# Nanobody variants against a CsbD-like domain

The site on this CsbD-like domain-containing protein from Gammaproteobacteria poses a mixed chemical problem. Aliphatic and aromatic side chains lie beside acidic and basic ones, spread over helices and loops, so a binder has to cover greasy surface while accommodating charges of both signs.

Target sequence: MSRILADIIKGKWRELVGTARVVWDELTVAELIGSEGDTQKLANLIEERYQMSHEEAEKQVISFFERSRTL

Starting nanobody: EVQLVESGGGLVQPGGSLRLSCAASGFISPLFAMSWVRQAPGKGLEWVATISGWRGETYYVDSVKGRFTISRDNAKKSLYLQMNSLRAEDTAVYYCARPLFPGRGPEYALEFAHRGQGTLVTVSS

Computed backbone of the complex, before any changes:
Amino acid sequence: MSRILADIIKGKWRELVGTARVVWDELTVAELIGSEGDTQKLANLIEERYQMSHEEAEKQVISFFERSRTL
Amino acid sequence: EVQLVESGGGLVQPGGSLRLSCAASGFISPLFAMSWVRQAPGKGLEWVATISGWRGETYYVDSVKGRFTISRDNAKKSLYLQMNSLRAEDTAVYYCARPLFPGRGPEYALEFAHRGQGTLVTVSS
């Protein structure tokens, strides 16, 4: 994931928490806020909660971030 | 590796019923939503129904509400679509799918991590 995208997501993460909550509905608002829009923190939460590989969780996070760049 | 195999399609008269099945091989967490989508001849994909993994809540496109019922059996790794009061407009290839994201979001309804090869439903007099 590019540094530019990471900076964009961090800058708007508070606005994105609501959408992230719908996409990963097993995660709480508090957990999402606590991830601070960090790819690895969010991927770790998803991996643990949904019983998927870290690789799949990271791919989901990156896909979400890429789609959120244009919102 | 996850594979999804649909079955139960066929030729049926208007007003008739069919039950579609989808067998999953490989691992799909019971916490993931699962969906049916369809493609009519010469048309794009249309989302039909989703069942959530966590609470088993069901969602339908308006055109099938009251006629179609989605269900799942996690012990059998199977997803079902009961289709009643079928109309000519329901003619399509029906696909079982695991959405890209595990939750339900309307903006992501046609994006899948996995999709089967489809089963043809023809509704014709």
């Amino acid at each position: 994931m590019s540094r530019i995208l990471a900076d964009i997501i961090k800058g708007k993460w508070r606005e994105l928490v609501g959408t992230a909550r719908v996409v990963w509905d097993e995660l709480t608002v508090a957990e999402l806020i606590g991830s601070e829009g960090d790819t690895q923190k969010l991927a770790n939460l998803i991996e643990e909660r949904y019983q998927m590989s870290h690789e799949e969780a990271e791919k989901q996070v990156i896909s979400f971030f890429e789609r959120s760049r244009t919102l | 590796e996850v594979q999804l195999v649909e079955s139960g399609g066929g030729l049926v008269q208007p007003g008739g019923s069919l039950r579609l099945s989808c067998a999953a091989s490989g691992f799909i967490s019971p916490l993931f939503a699962m969906s049916w989508v369809r493609q009519a001849p010469g048309k794009g994909l249309e989302w039909v129904a989703t069942i959530s993994g966590w609470r088993g809540e069901t969602y339908y496109v308006d055109s099938v509400k009251g006629r179609f019922t989605i269900s799942r059996d996690n012990a059998k790794k199977s997803l079902y679509l009961q289709m009643n009061s079928l109309r000519a407009e329901d003619t399509a290839v029906y696909y079982c799918a695991r959405p890209l994201f595990p939750g339900r979001g309307p903006e992501y309804a046609l994006e899948f991590a996995h999709r089967g090869q489809g089963t043809l439903v023809t509704v014709s007099s």

Every structure and binding outcome here is computed, with nothing measured. Numbering runs sequentially along each chain rather than by an antibody scheme. All edits are to the binder, and each step is compared with the current lead, initially the starting nanobody.

## 1. W54R

W54, in CDR2, rests against target E26. With W54R in place, the target is predicted to be engaged better, and this variant becomes the current lead. R54 still lies against E26 and adds a salt bridge, so a positive charge probably suits this acidic loop residue better than a neutral ring does.

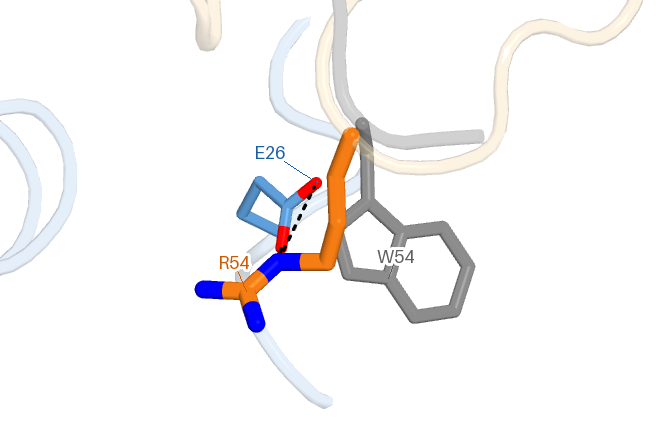
W54R beside target E26, with the old side chain gray, the new one orange and target residues blue. Dashes in these pictures mark polar contacts in a single prediction; the description keeps to bonds found in a majority of the models.

## 2. F32L/L100I

F32, in CDR1, contacts target M52, while L100, in CDR3, hydrogen-bonds through its backbone to target Q60. The pair tends to worsen modelled binding and is dropped.

L32 touches target Y50 instead of M52, and I100 keeps the backbone bond. Binder S29 gains a hydrogen bond to the Y50 backbone, and binder L31 meets target Q51. Losing the aromatic ring may outweigh these gains, though this step cannot separate the edits.

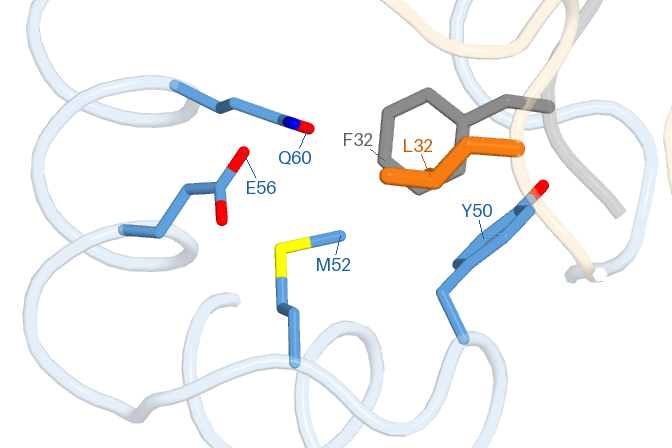
F32L with target Y50, M52, E56 and Q60.

## 3. G105L

G105, in CDR3, only grazes target V22. Where G105L is made, predicted affinity is preserved, and the lead stays as it is. Leucine merely brushes target V23, apparently burying too little surface to matter.

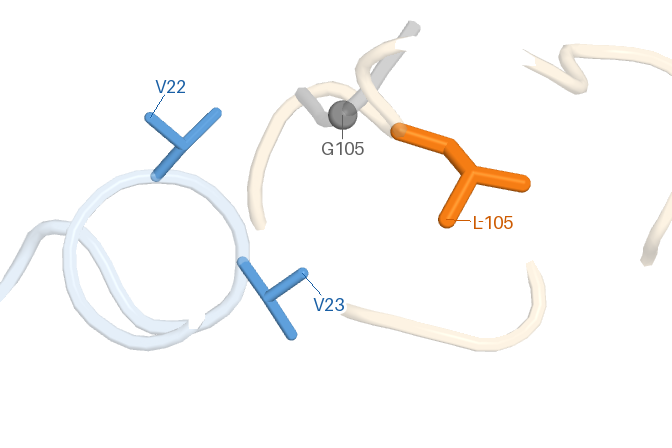
G105L with target V22 and V23.

## 4. G105F/E111D

G105 sits at the edge of target V22, and E111, also in CDR3, lies against target R67 in a salt bridge. The two edits boost predicted binding, and both enter the current lead.

F105 covers target T19, V22 and V23 along a helix, while D111 keeps both interactions with R67. The added packing is a plausible cause, but the shorter acid may also contribute, and neither edit is tested alone on this background.

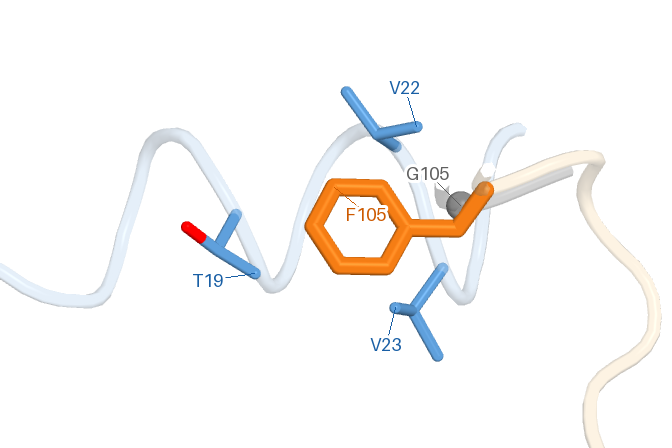
G105F with target T19, V22 and V23.

## 5. R104F

R104, in CDR3, makes only glancing contact with target V22. Checked in silico, R104F looks like a large upgrade and is carried forward.

F104 is just as marginal against V22, and binder D111 loses its packing against target R67 while keeping the salt bridge. The contacts do not explain the gain; an effect on the loop's shape or charge is possible.

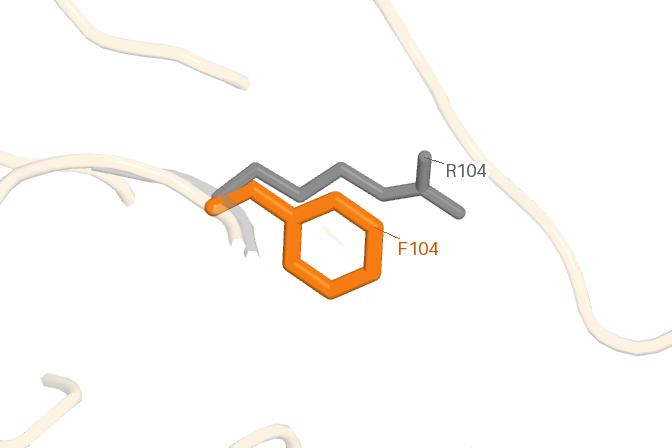
R104F, with no target residue close enough to be drawn.

## 6. F105S

F105 lies across target T19, V22 and V23. The model gives essentially unaltered binding for F105S, and the lead keeps phenylalanine. Serine only skims V22 and V23, so the ring's packing seems dispensable, at least with F104 present. That cautions against crediting F105 alone for step 4.

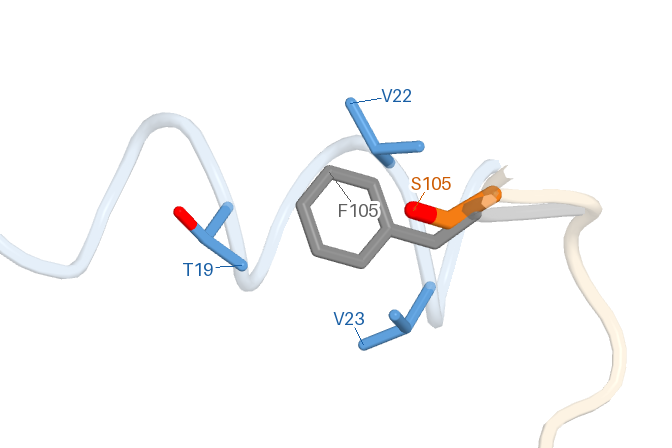
F105S with target T19, V22 and V23.

## 7. G103V

G103, in CDR3, forms a backbone-to-backbone hydrogen bond with target V23. With G103V in place, predicted engagement is far worse than for the current lead.

Valine presses against target V23 and D25, but the hydrogen bond disappears. Binder L100 also loses its bond to target Q60, and binder F105 and Y108 leave target T19 and V23 respectively, although binder S29 gains contact with target Y50. A branched side chain probably prevents the close approach that glycine allows, displacing the loop.

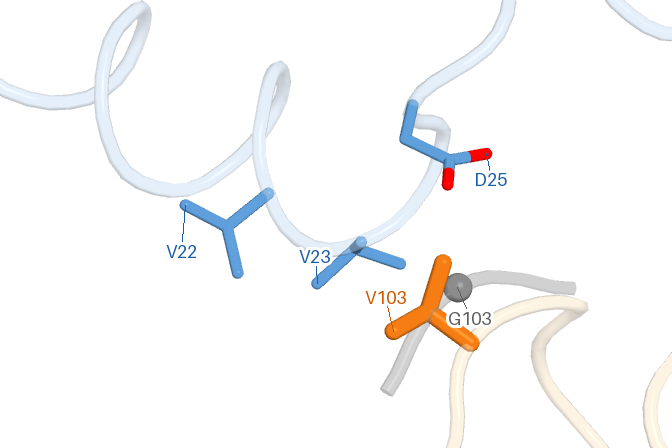
G103V with target V22, V23 and D25.

## 8. F101R

F101, in CDR3, nestles among target V23, W24, Q60, S63, F64 and R67. F101R sharply worsens modelled binding and is not kept. The variant cannot be placed reliably, so its contacts are unknown. Arginine likely fails both by removing a well-fitted ring and by bringing charge into a largely nonpolar pocket next to R67.

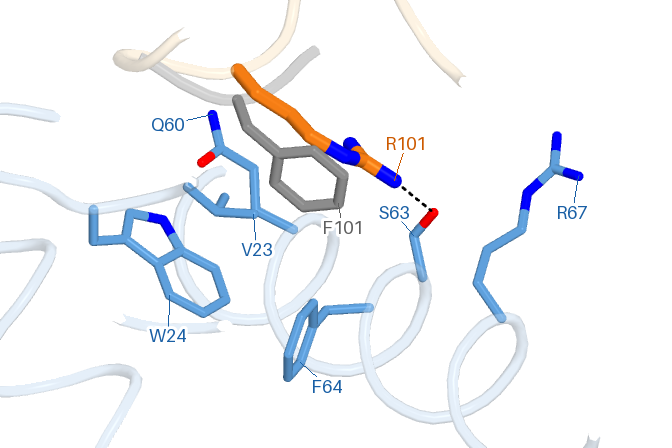
F101R with target V23, W24, Q60, S63, F64 and R67.

## 9. F32L

In the current lead, F32 touches both target Y50 and M52. Where F32L is made alone, predicted affinity slips, so F32 stays.

Leucine retains Y50 but loses M52, and binder L31 parts from target E26. The larger ring seems necessary to span both residues. This edit could therefore account for the loss in step 2, although the background differs.

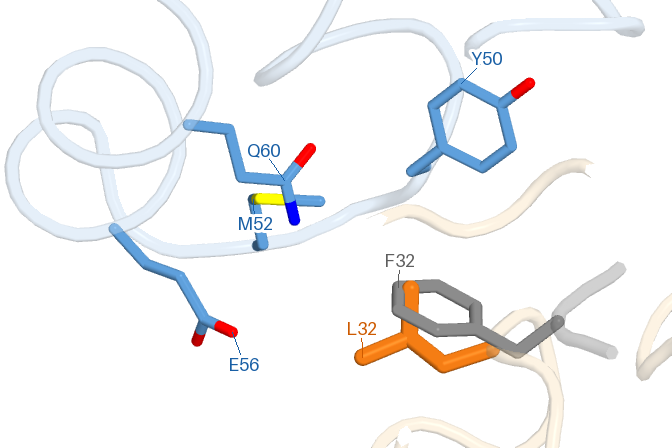
F32L with target Y50, M52, E56 and Q60.

## 10. L100N/Y108D

L100 offers its backbone to target Q60, and Y108, in CDR3, leans on target V23 and R67. Together the edits greatly reduce predicted binding, and neither is kept.

N100 preserves the backbone bond. D108 trades the ring's packing for a salt bridge with R67, while binder D111 loses its own bridge and binder F101 loses contact with that arginine. The missing ring is the likelier cause, with one salt bridge merely replacing another, but L100N may contribute.

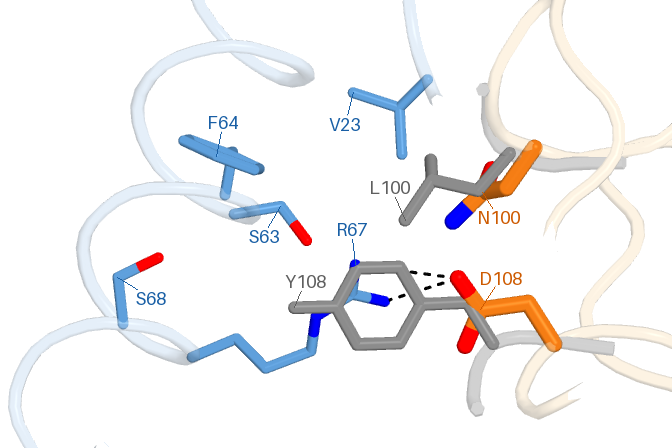
Y108D and L100N with target V23, S63, F64, R67 and S68.

## 11. Y108R

Y108, against target V23 and R67, now changes alone. In silico, Y108R looks like a large downgrade, and the lead is unchanged. R108 still touches R67, but it loses V23 and puts two positive charges close together. Repulsion and lost aromatic packing probably both count.

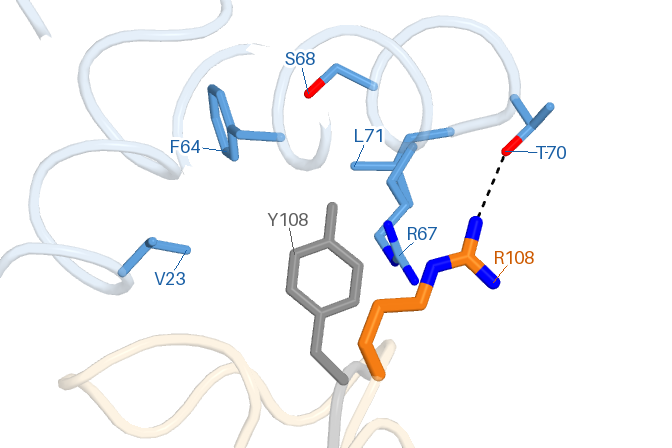
Y108R with target V23, F64, R67, S68, T70 and L71.

## 12. R98A

R98, near the start of CDR3, forms a salt bridge with target E56. The model gives impaired binding for R98A, so arginine is retained. Alanine makes no lasting contact with the target, which suggests that the charge pair is useful.

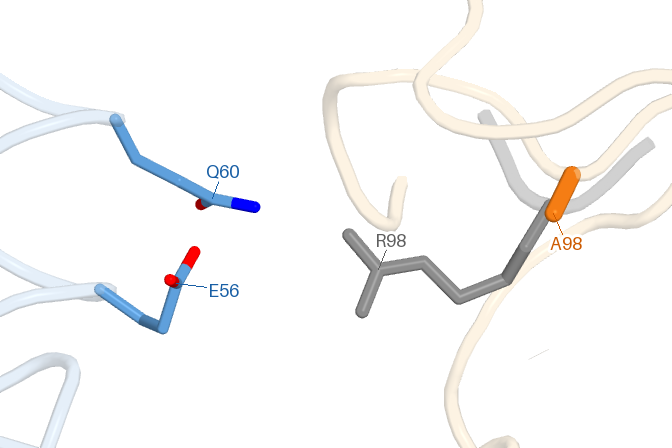
R98A with target E56 and Q60.

## 13. A109P

A109, in CDR3, has no persistent contact with the target. With A109P in place, the target is predicted to be engaged far worse, and the edit is dropped. Proline makes no such contact either, so the interface offers no explanation. Its constrained backbone and missing amide hydrogen may disturb the loop that positions binder Y108 and D111.

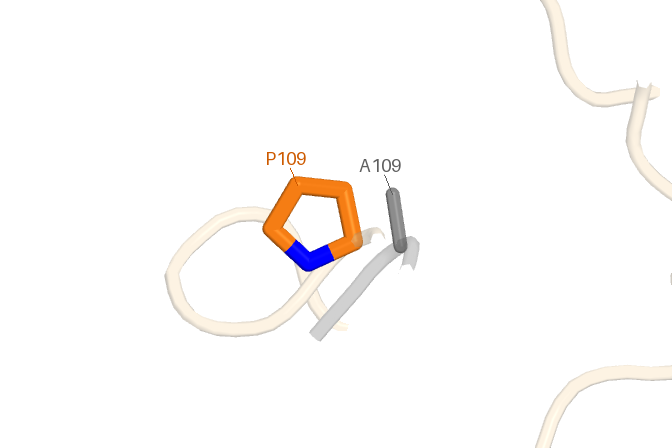
A109P, with no target residue near enough to be drawn.

## 14. P102M

P102, in CDR3, sits against the aromatic target residues W24 and Y50. P102M worsens computed binding by a wide margin and is set aside.

Methionine keeps both contacts, reaches target M52 and adds a backbone-to-backbone hydrogen bond with target V23. Meanwhile binder L31 loses target E26, and binder F105 loses V23. Proline's rigidity may be worth more than the extra local contacts.

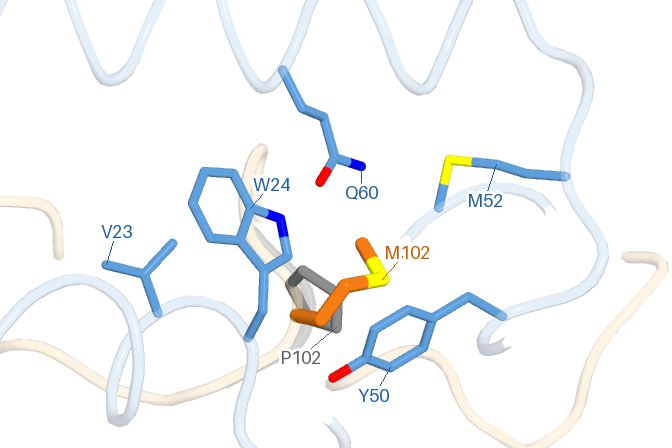
P102M with target V23, W24, Y50, M52 and Q60.

## 15. Y108F

Y108 contacts target V23 and R67, and this edit removes only its hydroxyl. Predicted affinity is preserved with Y108F, and the lead keeps tyrosine.

F108 holds both contacts and reaches target L71, as do binder F105 and E107. Binder D111 also regains packing against R67. These additions bring no evident benefit, but alongside steps 10 and 11 the result suggests that the ring is what matters.

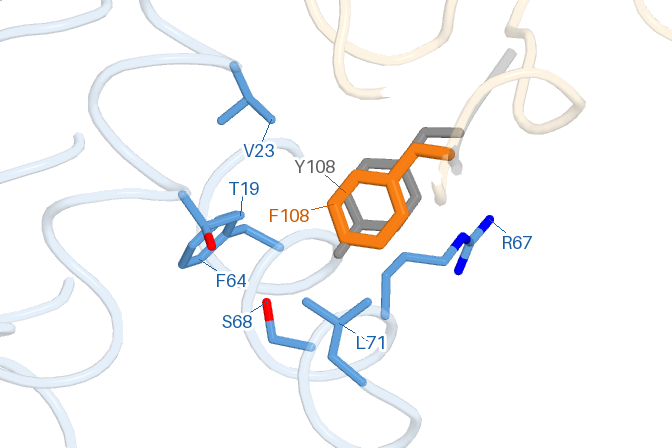
Y108F with target T19, V23, F64, R67, S68 and L71.

## 16. L100D

L100 binds target Q60 through a main-chain hydrogen bond. L100D does not appreciably alter predicted binding and is not adopted. Aspartate keeps the bond, as isoleucine and asparagine do, probably because it needs no particular side chain. This tolerance points toward the partner edits as the trouble in steps 2 and 10.

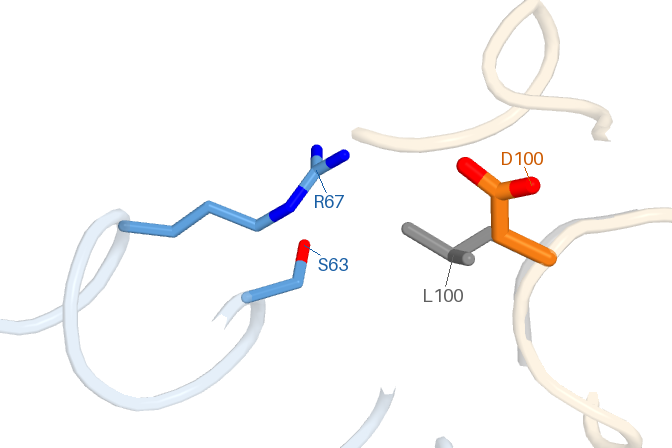
L100D with target S63 and R67.

## 17. L31N/D111Y

L31, in CDR1, touches target E26 and Y50, and D111 pairs with target R67. Checked computationally, the combination looks like a large downgrade and is dropped.

N31 keeps both contacts and adds a hydrogen bond to the backbone of target R49. Y111 scarcely reaches R67, and binder R54 loses its packing against E26. The lost salt bridge at 111 is a likely cause, though neither edit is isolated.

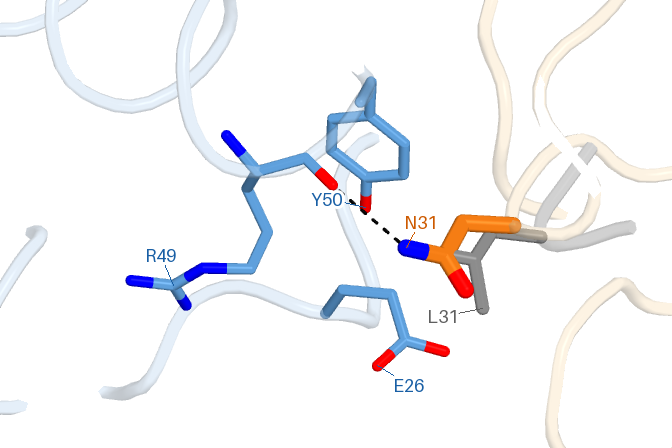
L31N with target E26, R49 and Y50.

## The final design and what the target favors

The best design is the lead from step 5, W54R/R104F/G105F/E111D. It is predicted to bind far better than the start, with a confidently modelled interface.

Final sequence: EVQLVESGGGLVQPGGSLRLSCAASGFISPLFAMSWVRQAPGKGLEWVATISGRRGETYYVDSVKGRFTISRDNAKKSLYLQMNSLRAEDTAVYYCARPLFPGFFPEYALDFAHRGQGTLVTVSS

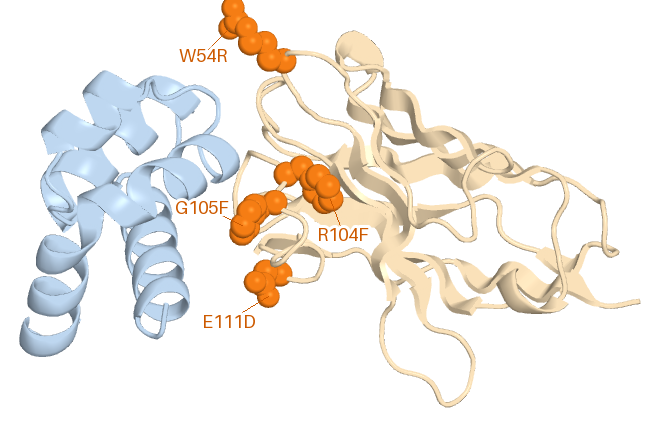
The final complex, with the target pale blue, the binder pale orange and side chains that differ from the start as orange spheres.

The predictions favor an interface carried by CDR3: phenylalanine at 101 in the pocket around target W24 and F64, proline at 102 against target W24 and Y50, and glycine at 103 meeting the backbone of target V23. They also favor aromatic rings at binder 108 and 32, and phenylalanine over arginine at 104, for reasons the contacts leave open.

Around this core, they favor complementary charges: binder R54 for target E26, binder R98 for target E56 and, less certainly, an acid at 111 for target R67. Binder positions 100 and 105 appear tolerant. Edits to avoid are arginine at 101, charge in place of the ring at 108, bulk at 103, methionine at 102, leucine at 32 and proline at 109.